Student: The starting design is a 78-residue minibinder against enoyl-CoA hydratase from Chloroflexota.

Target: MTTDFSYRTGDGFSIERHISAEDVKKFAEVVGDLNPIHLDSDFAERSFFKKRLVHGAFLGGLISKVLGMDYPGQGTIYISQNSLFKRPVYVDTTVKVEVKVAEVITAKRRLILDTNILNENNEVCLTGSAVVWIPE

Starting design: GVDDMTDDELLEAGLKLAIEQADRVESAEAAQEVLESPDEDDPLQEIFAIYANVLMGSAPPDNERMLELVREYLRRQQ

A model of the two together, with the target as the first chain:
């Protein structure tokens, strides 16, 4: 039993993640989102995006992984997430996944975190907010 | 002129316009309102909606509609 709850506004964590075409293919097959914009280079090239995109849901999975495994980490209960997609993330690129404590609600042992994903040019591709609960 | 632009140039312009609209959106709730009821008189809202629906996984890219909207928008700017 641990009762440590010493989070502060501005505390955070970031990690880089390369997203390969193989990663995207596996994700698409597992969840059934086979939209050719993610999988078919010729289709993507004919689109206004020009290149294959990573699924928005894949990016949400990266945020979930950070919250549950890295920061705040194991034991964290993921309450809610909103995400606003600003820019495409292209297949075969590296993203930075960032989480930062925006609000600490000590009485309820809850955190509100800013959650962002940036591309290789440090442009925001996904911005959002997560609410988590860290039980005793 | 708009009539001199290739489809690739128009699609590139469409992507740029969509990103500019996305930068102006302050919340997921505001984005949802546009996605649910884009203003029929504002091509930029539908351009944003086409773009955002692909990013969210709700629709494939509609290149033909994007081209129409971009042409309409740019002609209004002449």
């Amino acid at each position: 039993m641990t009762t440590d709850f010493s989070y502060r506004t501005g505390d955070g964590f970031s990690i880089e993640r390369h997203i390969s075409a193989e990663d995207v293919k596996k994700f698409a097959e597992v969840v059934g989102d086979l939209n050719p914009i993610h999988l078919d280079s010729d289709f993507a090239e004919r689109s206004f995006f020009k290149k294959r995109l990573v699924h928005g849901a894949f990016l949400g999975g990266l945020i979930s992984k950070v919250l549950g495994m890295d920061y705040p980490g194991q034991g964290t209960i993921y309450i809610s997430q909103n995400s606003l997609f600003k820019r495409p993330v292209y297949v075969d690129t590296t993203v930075k996944v960032e989480v930062k404590v925006a609000e600490v609600i000590t009485a309820k042992r809850r955190l509100i975190l800013d959650t962002n994903i940036l591309n290789e040019n440090n442009e925001v591709c996904l911005t959002g907010s997560a609410v988590v609960w860290i039980p005793e | 002129g708009v009539d001199d632009m290739t489809d690739d140039e128009l699609l590139e312009a469409g992507l740029k316009l969509a990103i500019e609209q996305a930068d102006r959106v302050e919340s997921a709730e505001a984005a949802q309102e546009v996605l649910e009821s884009p203003d029929e008189d504002d091509p930029l809202q539908e351009i944003f909606a086409i773009y955002a629906n692909v990013l969210m996984g709700s629709a494939p890219p509609d290149n033909e509609r994007m081209l129409e909207l971009v042409r309409e928008y740019l002609r209004r700017q002449q």

How does it sit?

Tutor: All structures and outcomes here are computed, not measured. The binder's third helix covers a hydrophobic patch, with Ile50, Tyr51, Val54, Leu55 and Met56 spread over target Ile37, Phe48, Phe49, Phe85 and Pro88. Its first helix adds packing and salt bridges to target Lys50 and Arg87. Binder Val25 meets the target strand bearing Leu84, while binder Pro61, Asn63 and Met66 gather around the target's Phe48 loop.

Student: Binder Asp8 forms a salt bridge with target Lys50, and binder Leu11 rests on target Phe48. What does D8K+L11W do?

Tutor: The calculation is about indifferent, so the start remains the best design so far. The salt bridge goes, while the tryptophan spreads across target Arg46, Ser47 and Phe48. Broader packing may offset the loss, or neither change may matter much.

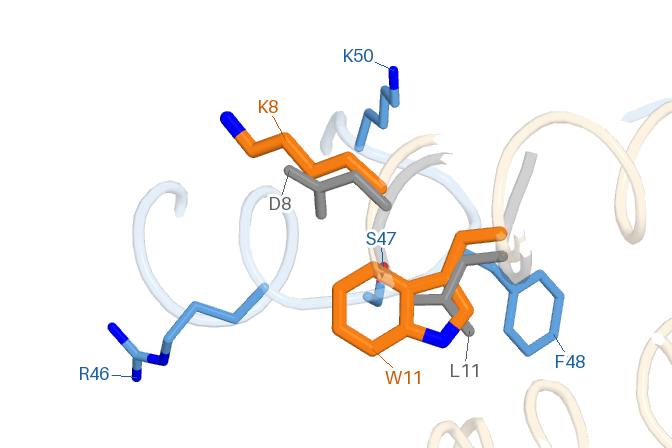
L11W and D8K beside target Arg46, Ser47, Phe48 and Lys50, with old side chains gray, new ones orange and target residues blue. The close-ups each come from a single predicted structure, whose polar contacts are dashed; the text follows the consensus of the predictions, so the two can differ.

Student: And D23Y+A31W? Binder Asp23 pairs with target Arg87, and Ala31, in the binder's second helix, grazes target Leu84.

Tutor: It is strongly disfavored. The tyrosine hydrogen-bonds to target Arg87 and the Val124 backbone, and the tryptophan covers target Leu84 and Phe85. But the salt bridge disappears, and binder Val25 and Leu55 lose their packing against target Leu84 and Arg87 respectively. The added bulk may displace more useful contacts.

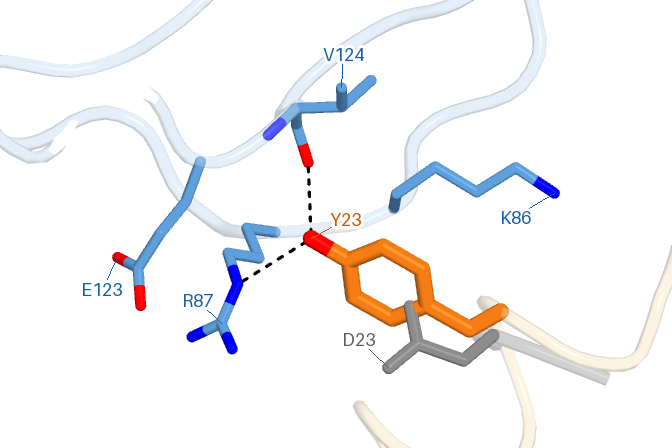
D23Y beside target Lys86, Arg87, Glu123 and Val124.

Student: Binder Leu55 nestles among target Phe49, Phe85, Arg87 and Pro88; binder Pro61 meets target Ile37, Phe43, Ser47 and Phe48. How does L55I+P61V fare?

Tutor: The calculation disfavors it. Valine keeps proline's partners. Isoleucine gains a backbone hydrogen bond to target Gly56 but leaves Arg87 and Pro88. Its different branching may fit less well, or the binder loop may miss proline's rigidity.

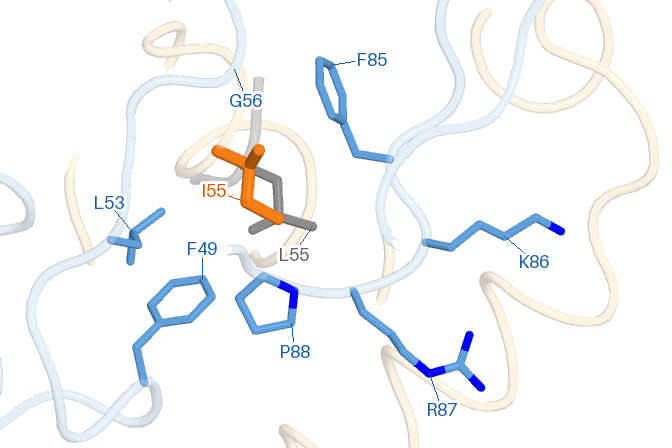
L55I among target Phe49, Gly56, Phe85, Arg87 and Pro88.

Student: What about I19Y+D23K? Both original residues engage target Arg87, isoleucine through packing and aspartate through charge.

Tutor: This candidate is heavily disfavored. The tyrosine still lies against target Arg87, but the lysine only brushes target Lys86. Trading a salt bridge for a positive charge beside two basic residues is a plausible cause, though the tyrosine may contribute.

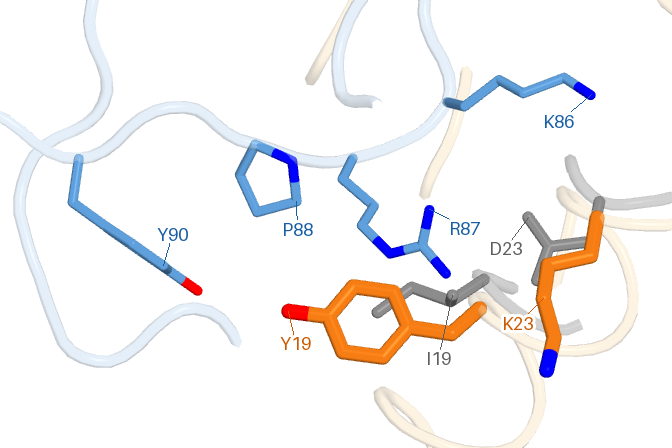
I19Y and D23K near target Lys86, Arg87, Pro88 and Tyr90.

Student: Binder Val25 touches target Leu84 and hydrogen-bonds through its backbone to target Lys86. Binder Ala31 skims that same leucine. What comes of V25Q+A31I?

Tutor: It is disfavored by a wide margin. The binder cannot be placed reliably, so its new contacts are unknown. Polar glutamine may suit the leucine poorly, or isoleucine may crowd it.

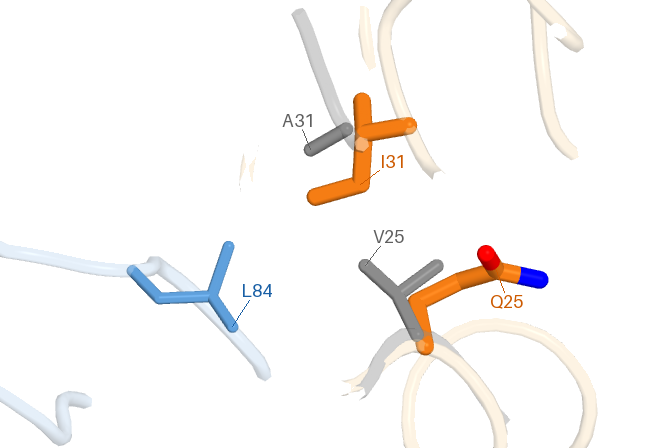
V25Q and A31I around target Leu84.

Student: Binder Tyr51 contacts target Phe48, Phe49 and Pro88 and hydrogen-bonds to the Lys86 backbone; binder Val54 touches target Ile37 and Phe49. And with Y51E+V54W?

Tutor: The calculation strongly disfavors the pair and finds no dependable arrangement. Burying glutamate's charge among hydrophobic rings is probably costly, and tryptophan may overfill valine's space.

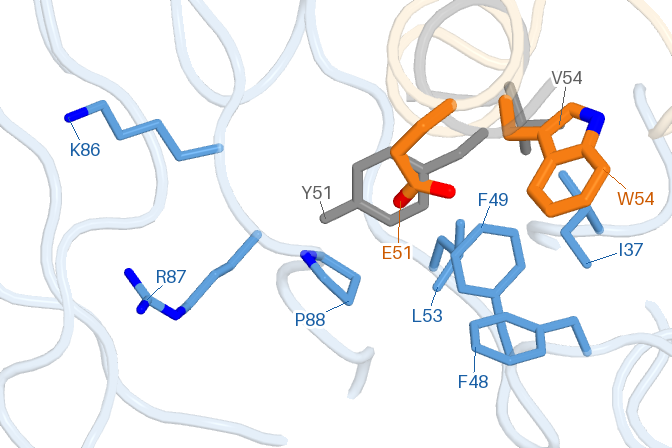
Y51E and V54W facing target Ile37, Phe48, Phe49 and Pro88.

Student: E26W+P61I changes two binder loop residues: Glu26, just reaching target Leu84, and Pro61, against the patch around target Phe43. What happens?

Tutor: It comes out sharply disfavored. Isoleucine retains proline's partners, but tryptophan finds no lasting contact. Among other losses, binder Val25 gives up its backbone hydrogen bond to target Lys86, suggesting that altered loops shift the binder's seating.

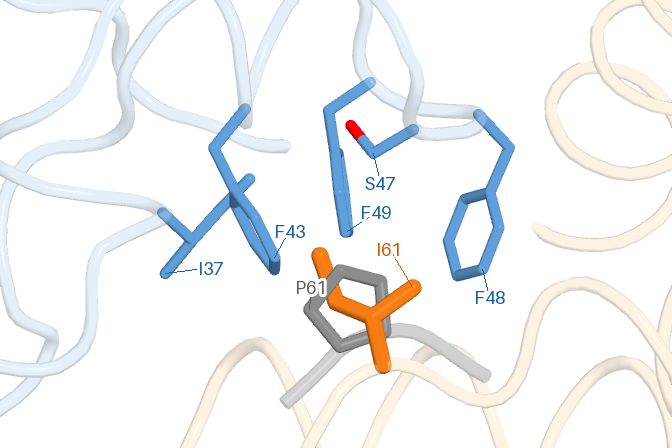
P61I beside target Ile37, Phe43, Ser47 and Phe48.

Student: Binder Ala28 lightly touches target Ser83 and Leu84, and binder Met66 leans on target Phe48. How about A28N+M66K?

Tutor: That is strongly disfavored, with no trustworthy placement. Lysine may be a poor substitute for methionine against an aromatic ring, and asparagine may need more room than alanine leaves.

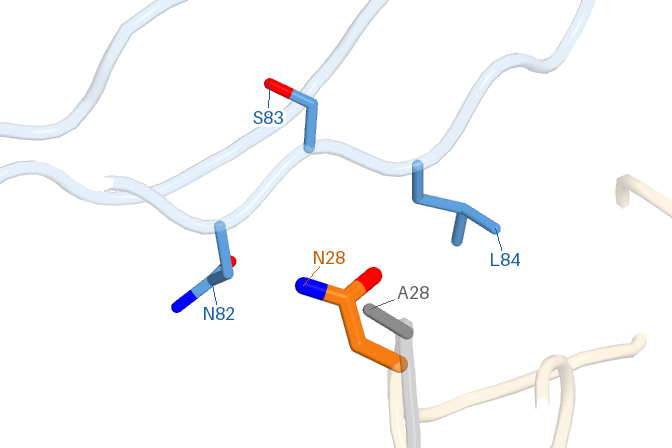
A28N, laid onto the earlier design's pose, near target Asn82, Ser83 and Leu84.

Student: What of L11V+V25N, where the leucine touches target Phe48 and the original valine meets target Leu84 and Lys86?

Tutor: The calculation disfavors it greatly and leaves the binding geometry uncertain. A shorter side chain may fall short of target Phe48, while asparagine offers target Leu84 less hydrophobic surface.

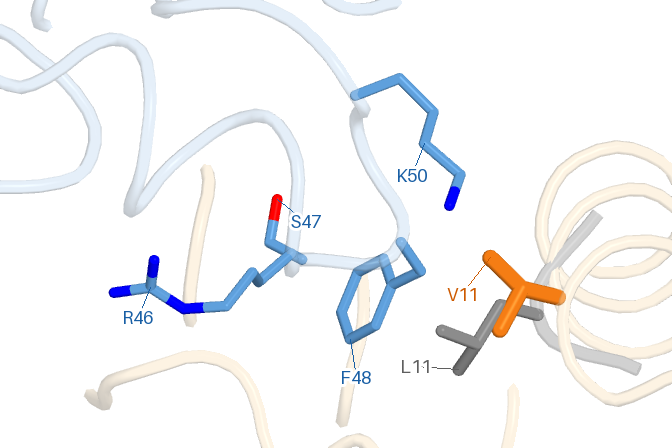
L11V near target Arg46, Ser47, Phe48 and Lys50.

Student: Binder Ile19 lies along target Arg87, and binder Tyr51 sits among target Phe48, Phe49 and Pro88. Where does I19K+Y51W land?

Tutor: Heavily disfavored, and without a reliable model of the complex. Lysine could repel the arginine, and tryptophan's double ring could be too large for tyrosine's site.

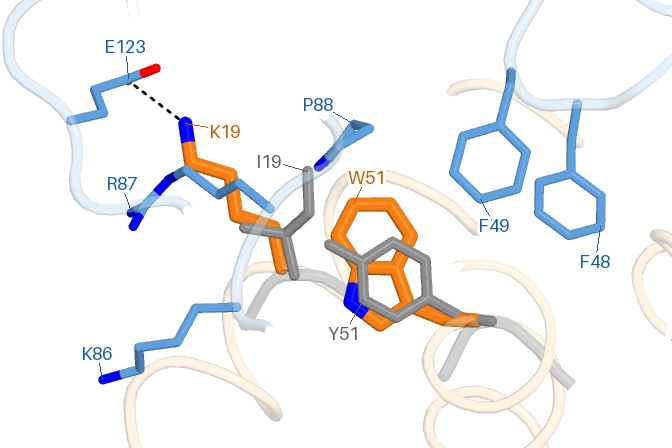
Y51W and I19K with target Phe48, Phe49, Arg87 and Pro88.

Student: And A22W+A28F? Binder Ala22 sits against target Lys86, with binder Ala28 at the edge of target Ser83 and Leu84.

Tutor: These replacements are strongly disfavored, and no clear docking emerges. Small side chains probably let the binder approach this stretch closely, whereas large rings would hold it away.

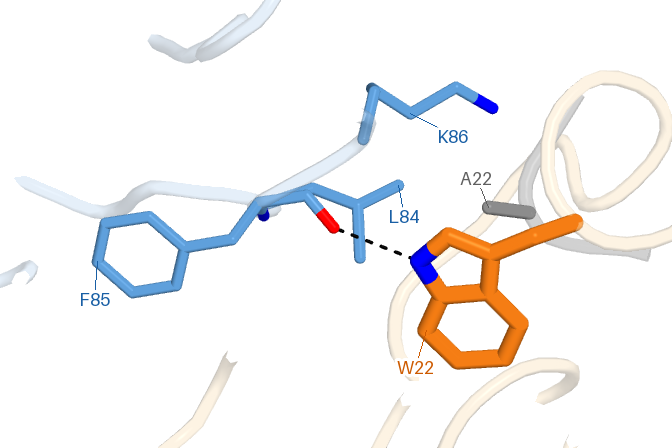
A22W beside target Leu84, Phe85 and Lys86.

Student: A28D+L55A changes that same binder Ala28, plus the leucine spanning target Phe49, Phe85, Arg87 and Pro88. What follows?

Tutor: The calculation disfavors it by a large margin, leaving the binder's position unresolved. Alanine likely leaves a hollow over the hydrophobic patch, though the new aspartate could also be responsible.

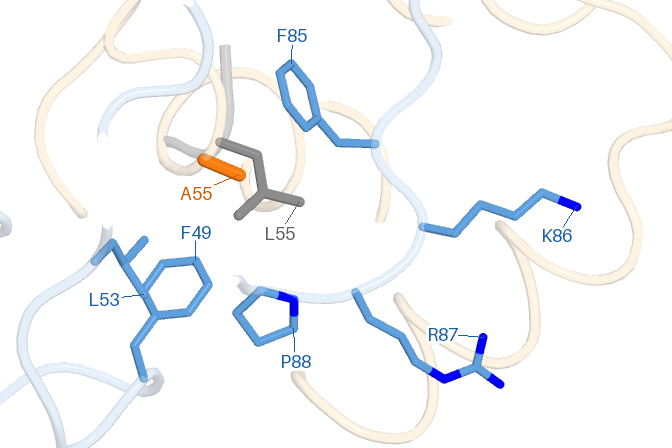
L55A among target Phe49, Phe85, Arg87 and Pro88.

Student: Binder Asn63 hydrogen-bonds to the backbone of target Arg46 and Phe48 and touches Ser47; binder Leu11 also meets target Phe48. How does L11W+N63L do?

Tutor: It is strongly disfavored, with no credible pose. Leucine's side chain cannot make those hydrogen bonds. Since L11W is tolerated alongside D8K, suspicion falls on N63L, although it is not tested alone.

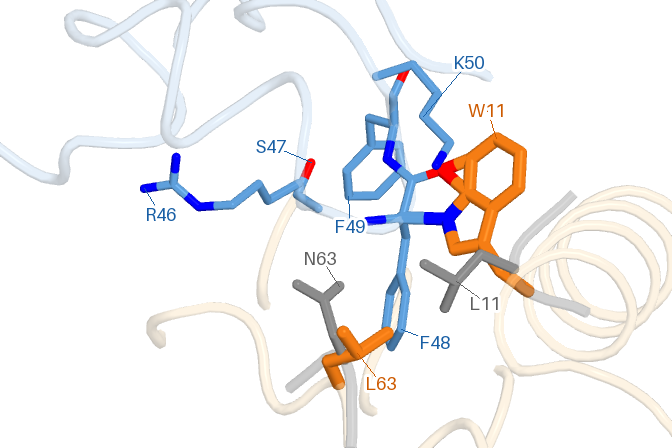
L11W and N63L around target Arg46, Ser47 and Phe48.

Student: What about D8A+E26W? The aspartate pairs with target Lys50, and the glutamate grazes target Leu84.

Tutor: This pair is sharply disfavored. The salt bridge is lost, and tryptophan only skims target Leu84 and Lys86. D8K+L11W tolerates losing that bridge, so a poorly buried tryptophan may be the trouble, but the contacts do not settle it.

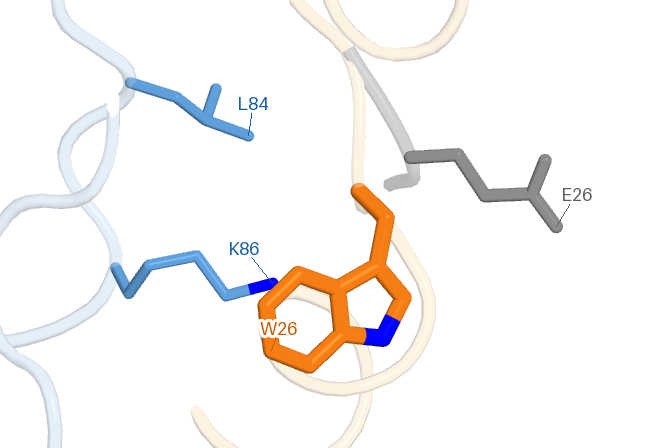
E26W near target Leu84 and Lys86.

Student: Binder Leu11 and Tyr51 both touch target Phe48; the tyrosine also meets target Phe49 and Pro88 and hydrogen-bonds to the Lys86 backbone. What does L11M+Y51F give?

Tutor: The calculation favors it, making it the best design so far. Methionine stays on target Phe48. Phenylalanine gives up that contact and the hydrogen bond, and lies against target Phe49, Lys86 and Pro88. This largely nonpolar site may prefer a ring without a hydroxyl, or flexible methionine may fit better; the credit cannot be divided.

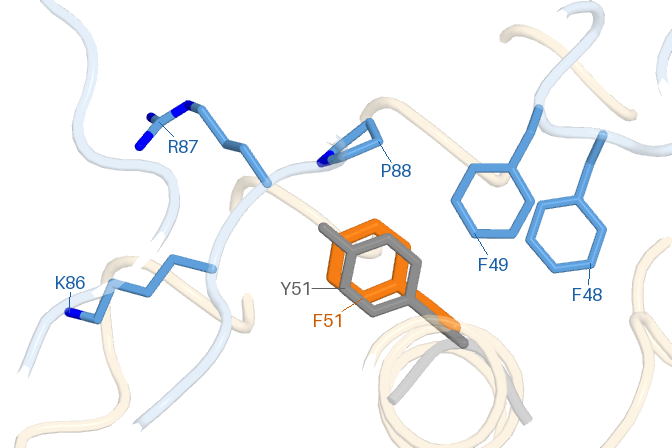
Y51F among target Phe48, Phe49, Lys86 and Pro88.

Student: On that design, what does A30E+V34I do? Neither residue, in the binder's second helix, keeps contact with the target.

Tutor: It is favored and becomes the best design so far. Neither new side chain steadily touches the target, but binder Ala22 gains a backbone hydrogen bond to target Lys86. Changed helix packing might adjust the binder's seating; direct contacts from these replacements offer no explanation.

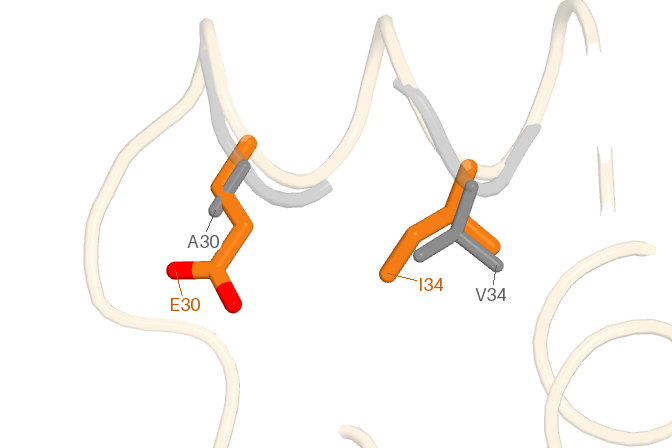
A30E and V34I, with no target residue close enough to draw.

Student: Which design is best overall?

Tutor: The one carrying L11M+A30E+V34I+Y51F, which is favored over the start and has a confidently predicted interface.

Final design: GVDDMTDDELMEAGLKLAIEQADRVESAEEAQEILESPDEDDPLQEIFAIFANVLMGSAPPDNERMLELVREYLRRQQ

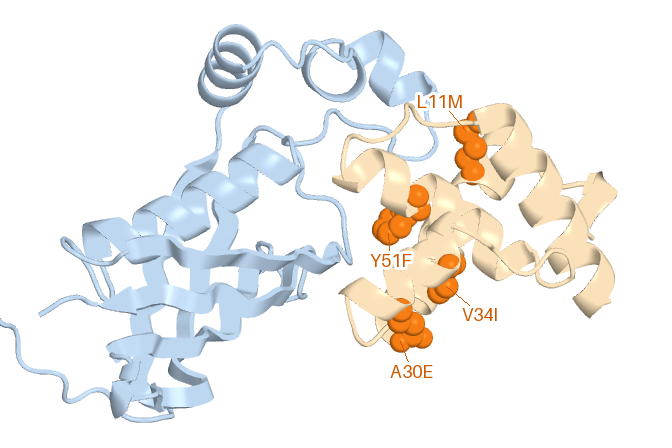
The final complex, with the target pale blue, the binder pale orange and side chains that differ from the start as orange spheres.

Student: What does this target want from a binder?

Tutor: The predictions favor closely fitted hydrophobic side chains: binder Phe51 and Leu55 over target Phe49 and Pro88, binder Met56 on target Phe85, and binder Met11, Ile50, Pro61 and Met66 around target Phe48. Beside that core, they favor keeping small Ala22 and nonpolar Val25 on the binder, both making backbone hydrogen bonds to target Lys86. Binder Asp23 supplies a negative charge for target Arg87, and binder Asn63 an amide for the target's backbone.

Because the replacements come in pairs, the warnings are inferences. The calculation tends to disfavor positive charge near target Arg87, charged or undersized residues in the hydrophobic core, and extra bulk at binder positions 22, 26, 28 and 31. Its preferred candidates combine conservative changes at the interface with changes away from it.